Nanobody design against a Corynebacterium variabile HNH motif protein

The target was an HNH endonuclease signature motif containing protein from Corynebacterium variabile, possibly a single domain of it. The site lay toward its C-terminus, across strands with hydrophobic and acidic side chains and the adjoining loops. Nothing was tested at the bench: structures and binding effects alike were computed.

Target sequence: SVADLVRCLPDWETVLGDESEAYRFPTMQRAAMEGRDGHCRFPGCDIPADRCEHDHIVNSWHTSPDSDGPTSVANGMCLCRLHHALKTAGLWSAETVDAGVTVIWTGPAGVIAVTEADGPLSPARAGPDI

Starting nanobody: QVQLQESGGGLVQSGGSLRLSCAASRNIDDMVWMGWYRQAPGNQRELVASILSSGRTRYVDSVKGRFTISRDIAENTVYLQMNSLNPEDTAVYYCKGVYVEEGRLQHYWGKGTQVTVSS

Numbering runs sequentially along each chain rather than following an antibody scheme. Mutations always refer to the binder, and each round was compared with the parent sequence, the best design up to that point.

Round 1. R56K+G103D+L105R was predicted to be deleterious. In the parent, CDR2 Arg56 formed a salt bridge with target Glu116 and a hydrogen bond to the Ala124 backbone. In CDR3, Gly103 grazed target Thr106 and Gly110, while Leu105 lay against target Glu95 and Ile104. The variant could not be placed reliably, leaving the individual effects unresolved.

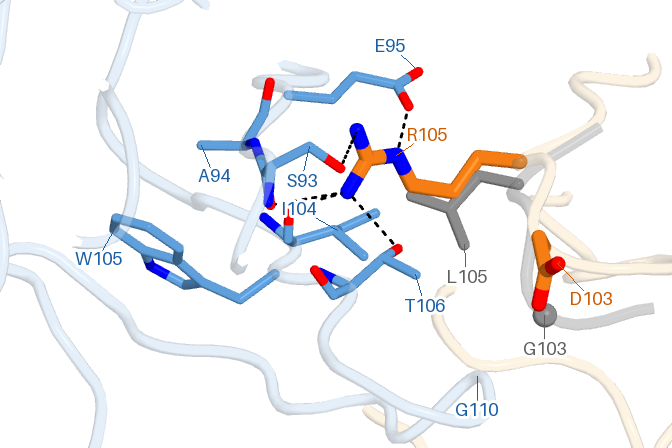
L105R and G103D near target Glu95, Ile104, Thr106 and Gly110, with old side chains gray, new ones orange and target residues blue. Throughout, dashed lines are the polar contacts of just the one model drawn; only those that persist from model to model count as bonds in the text.

Round 2. With L52M+R56P+G103T, predicted affinity fell. CDR2 Leu52 had rested on target Glu116, the acid that Arg56 also engaged. Proline cannot form that salt bridge and constrains the backbone, a plausible cost, but no trustworthy complex emerged and the other mutations may have contributed.

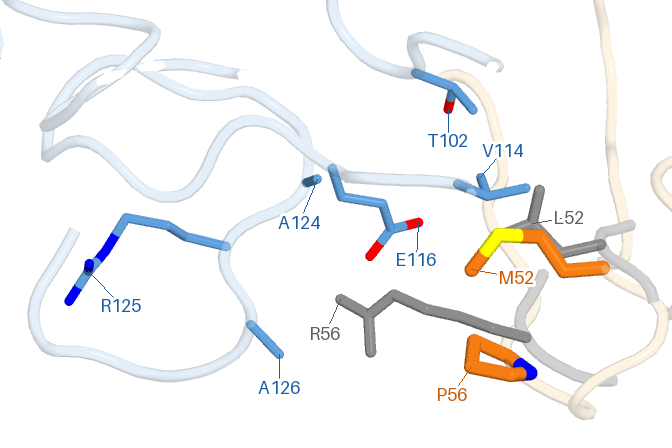
L52M and R56P near target Val114, Glu116 and Ala124.

Round 3. Y59F was predicted to be beneficial. Neither tyrosine nor phenylalanine at this CDR2 position kept a consistent contact with the target, so the interface did not explain why removing the hydroxyl helped. Phe59 was carried forward.

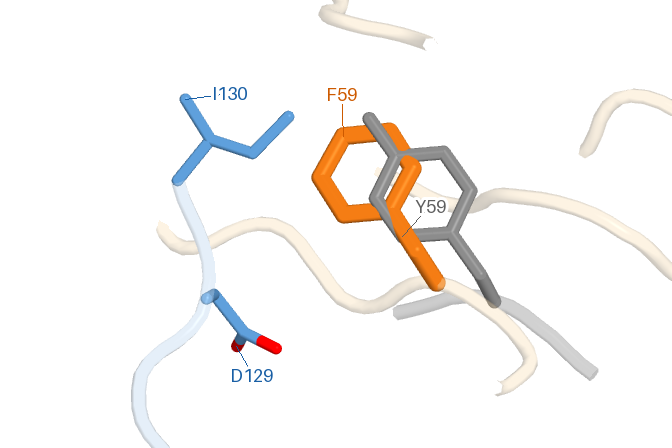
Y59F with target Asp129 and Ile130.

Round 4. Predicted affinity dropped sharply with V32W+R58V+H107Q. CDR1 Val32 had brushed target Ile104 and Ile112. CDR2 Arg58 had paired with target Asp98 and leaned on Val101 and Ala124, and CDR3 His107 had hydrogen-bonded to target Glu95. With three parts of the interface altered and no dependable model of the result, no single cause could be assigned.

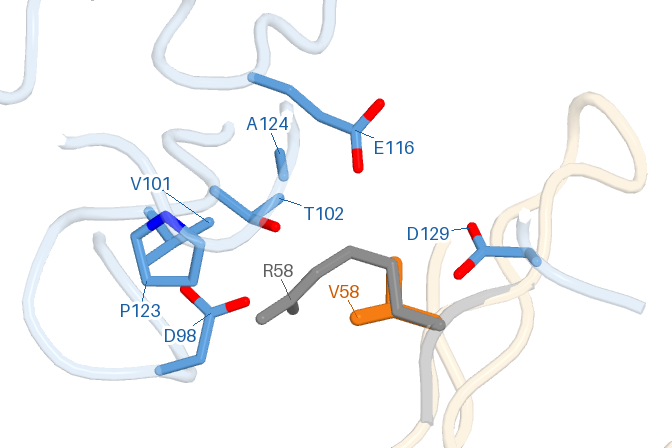
R58V, with the variant laid onto the parent's pose, near target Asp98, Val101 and Ala124.

Round 5. W33Y was expected to give a much weaker binder. Trp33, in CDR1, had sat against target Val97, and the tyrosine variant found no well-defined placement. In this parent's arrangement, the larger indole may have been needed to cover that hydrophobic side chain.

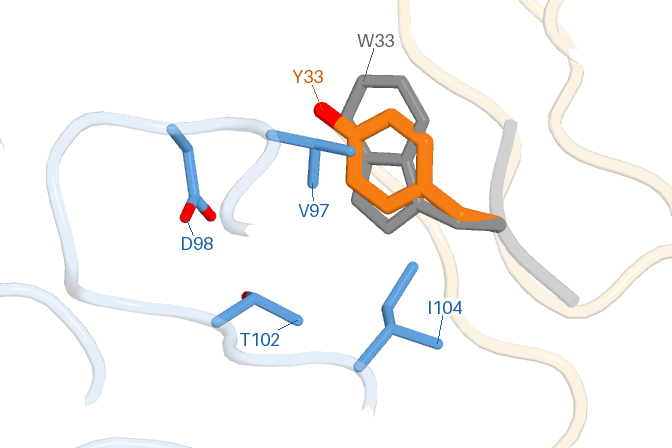
W33Y near target Val97, Asp98, Thr102 and Ile104.

Round 6. R58V alone made the modelled interaction much stronger. Valine gave up the salt bridge to target Asp98 and settled against Pro123 and Ala124, nonpolar partners suited to a small aliphatic side chain. The pose shifted: binder Trp33 now hydrogen-bonded to target Asp98 and contacted both it and Thr102, while binder Leu52 left target Val114. Removing the arginine apparently freed Asp98 for a better overall fit. The result also suggested that round 4 had suffered from the accompanying mutations. Val58 joined the parent sequence.

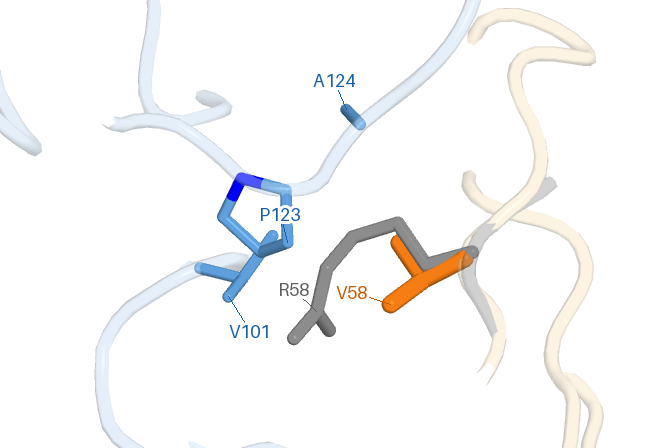
R58V, with the old binder laid onto the new pose, near target Val101, Pro123 and Ala124.

Round 7. For S54R+G55N+G103D, predicted affinity decreased. CDR2 Ser54 had hydrogen-bonded to target Glu116 through both backbone and side chain, whereas Arg54 held no lasting contact. Binder Trp33 also lost its packing against target Asp98. There were gains: Asn55 made a main-chain hydrogen bond with target Gly127, Asp103 rested on target Gly110, and binder Ser53 picked up a bond to Glu116. These seemingly did not repay the losses.

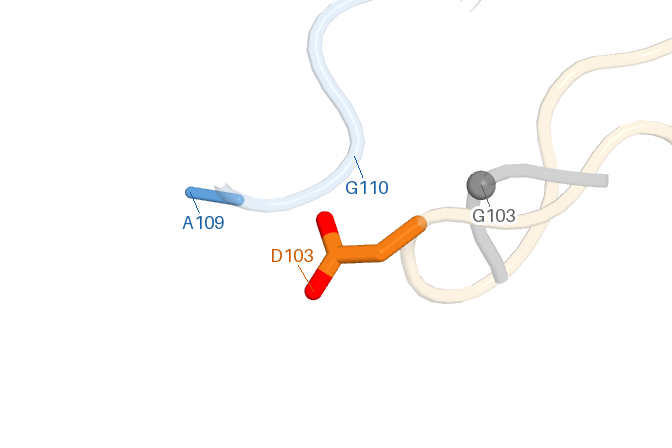
G103D beside target Ala109 and Gly110.

Round 8. L52V was predicted to be strongly deleterious. Leucine had reached both Val101 and Glu116 of the target, but the shorter valine reached only Glu116. Although binder Arg56 gained packing on that glutamate, the backbones of binder Ser53 and Ser54 lost their hydrogen bonds to it, and Trp33 no longer packed against target Asp98. In this pose, leucine's length probably helped seat the CDR2 loop.

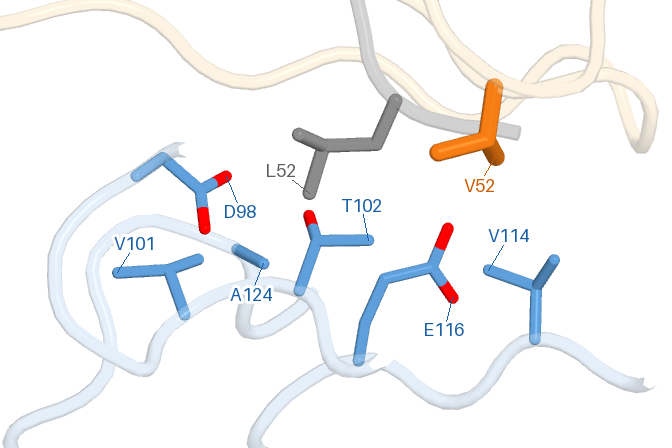
L52V near target Val101, Val114 and Glu116.

Round 9. Predicted affinity rose with W33Y+L52V+V58R. The pose shifted again. Tyr33 kept tryptophan's contacts with target Val97, Asp98 and Thr102, including the hydrogen bond to Asp98, and Val52 moved onto target Val114. Arg58 did not return to Asp98. It lay along target Glu116, Ala124, Arg125 and Ala126, hydrogen-bonded to the Ala117 and Ala124 backbones, and formed a salt bridge with Asp118.

Elsewhere, binder Ile51 and Gly55 engaged target Ile130, and binder Arg56 bonded to the target Val114 backbone, while binder Leu47 lost its contact with target Asp98. Each of these three residue choices had been the poorer one in an earlier single-mutation comparison, so their value apparently depended on one another and on the new pose. All three were kept.

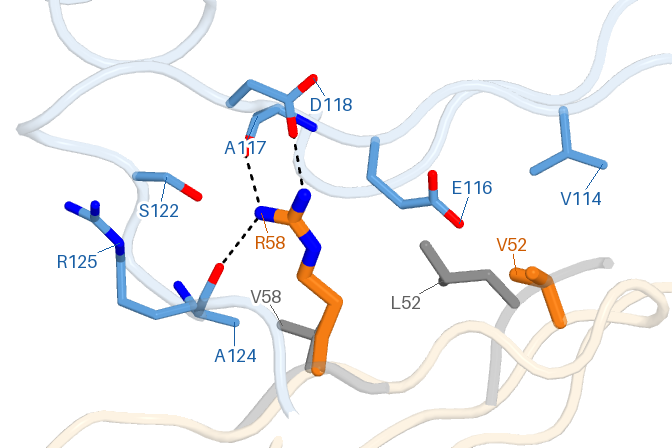
V58R and L52V, with the old binder laid onto the new pose, near target Val114, Glu116, Asp118 and Ala124.

Round 10. The modelled interaction became far weaker with R58Y+F59L+L105D, and the binder's position was left uncertain. Tyrosine could not reproduce the Arg58 salt bridge to target Asp118. Phe59 had been resting on target Gly127 and pairing its backbone with target Arg125. Asp105 would have brought a negative charge to where leucine met target Glu95 and Ile104. Any of these could have mattered.

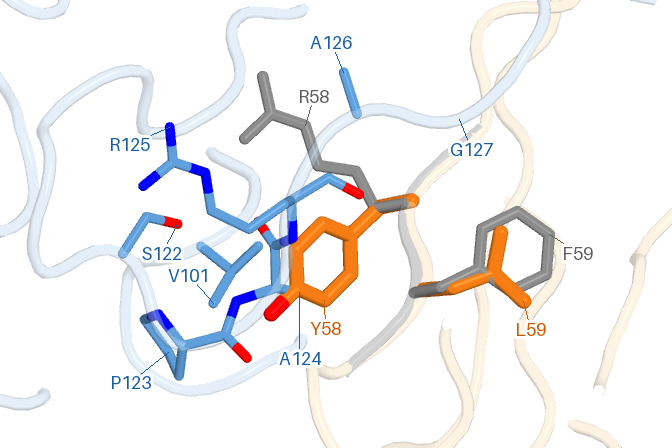
R58Y and F59L, with the variant laid onto the parent's pose, near target Ala124, Arg125, Ala126 and Gly127.

Round 11. L105M lowered predicted affinity. Methionine touched the same target residues as leucine, Glu95 and Ile104, so the contacts did not account for the decline. The branched, less flexible leucine may simply have fitted that surface better.

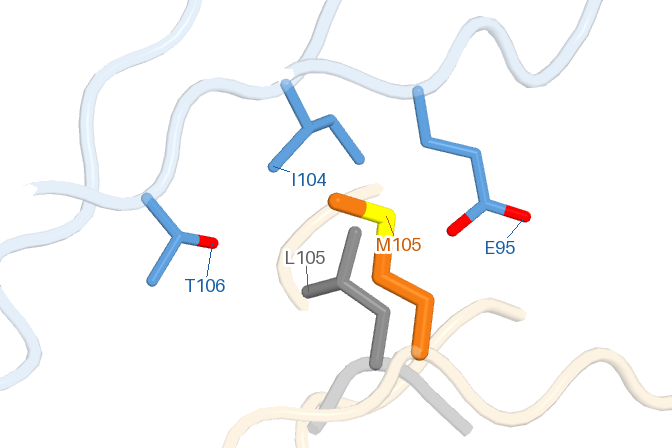
L105M against target Glu95, Ile104 and Thr106.

Round 12. G55H+T57H+L105V was expected to be a far weaker binder. In CDR2, Gly55 and Thr57 had made main-chain hydrogen bonds with target Ile130 and Gly127, respectively, and Thr57 also bonded to the target Pro128 backbone. Histidine cannot mimic threonine's compact hydroxyl, and valine shortened the side chain facing target Ile104. These remained only candidate explanations, since the variant yielded no credible complex.

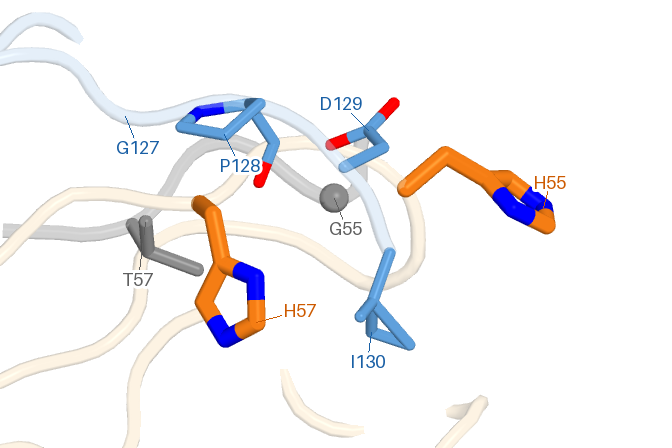
T57H and G55H along target Gly127, Pro128, Asp129 and Ile130.

Round 13. G55K was predicted to be neutral. Lysine preserved the main-chain hydrogen bond with target Ile130 and added packing against it, to no clear benefit. The position evidently could accept a long side chain, but the parent kept glycine.

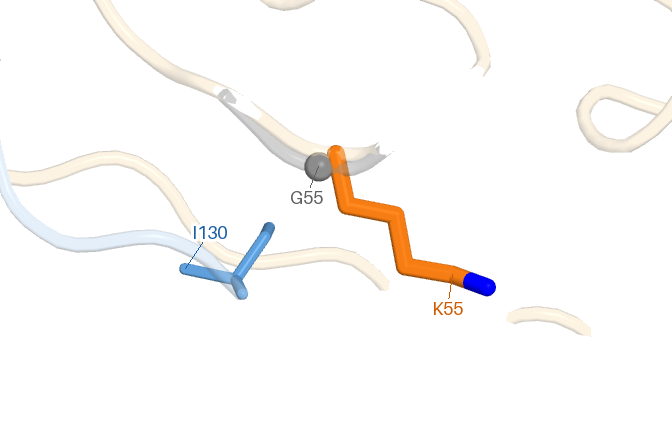
G55K beside target Ile130.

Round 14. Y33R caused a large fall in predicted affinity. Tyr33 had covered target Val97, Asp98 and Thr102 while hydrogen-bonding to Asp98. Arginine might in principle have paired with that acid, yet the variant had no reliable binding mode. This suggested that a nearby opposite charge could not substitute for aromatic packing.

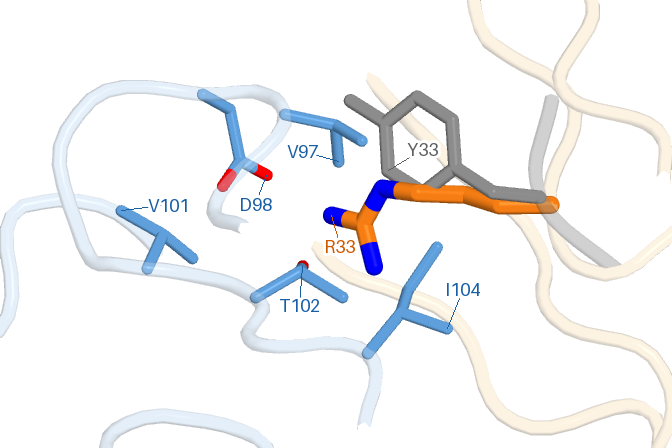
Y33R, with the variant laid onto the parent's pose, near target Val97, Asp98 and Thr102.

Round 15. V52L+R56S+H107I was predicted to be highly deleterious. Val52 had contacted target Val114, Arg56 had linked the Val114 backbone with the Glu116 carboxylate, and His107 had hydrogen-bonded to target Glu95. Serine lacks arginine's reach and charge, and isoleucine's side chain cannot hydrogen-bond. The complex was too uncertain to apportion the loss.

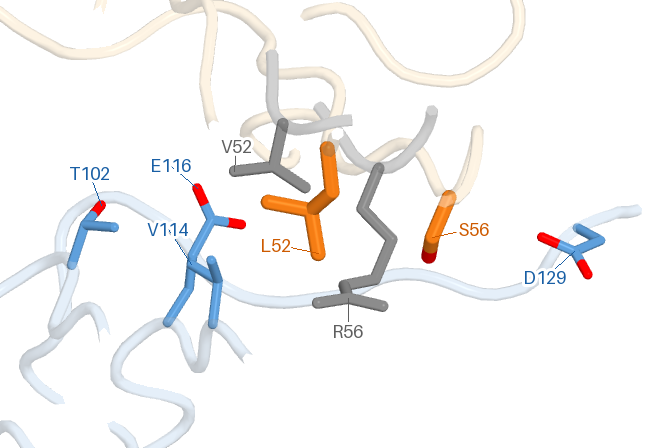
V52L and R56S near target Thr102, Val114 and Glu116.

The best design was the one from round 9, which differed from the start by W33Y+L52V+Y59F, with Arg58 restored. Its interface was modelled with confidence, and its predicted binding was far stronger than that of the starting nanobody.

Final nanobody: QVQLQESGGGLVQSGGSLRLSCAASRNIDDMVYMGWYRQAPGNQRELVASIVSSGRTRFVDSVKGRFTISRDIAENTVYLQMNSLNPEDTAVYYCKGVYVEEGRLQHYWGKGTQVTVSS

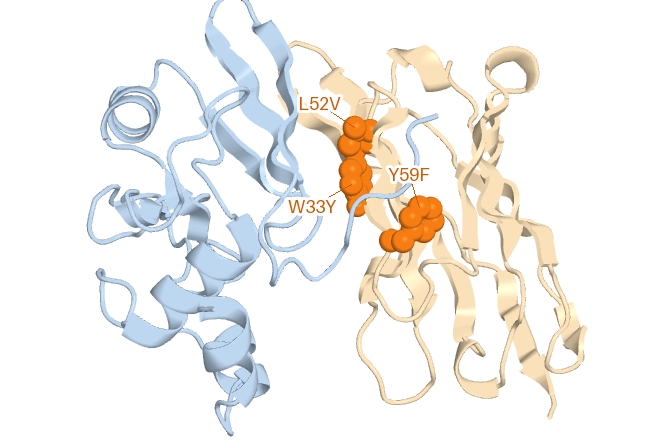
The final complex, with the target pale blue, the binder pale orange and side chains that differ from the start as orange spheres.

For this target, the predictions favored an aromatic hydrogen-bond donor at binder position 33, over target Val97 and Asp98, supported by binder Tyr37 and Lys96 bonding to the Val97 backbone. In the final pose, CDR2 supplied a small hydrophobe at 52 for target Val114 and arginines at 56 and 58 for target Glu116 and Asp118. The main chain of binder residues 55, 57 and 59 paired with the target's C-terminal tail. CDR3 offered Val100 to target Ile112, Leu105 to Ile104 and His107 to Glu95.

The predictions argued against arginine at 33 and methionine at 105. Every variant that replaced Arg56 or His107 also fared worse, although neither was changed alone. Above all, they favored choosing positions 33, 52 and 58 together: Tyr33 and Val52 helped as a set with Arg58, and each was costly when introduced singly into an earlier pose.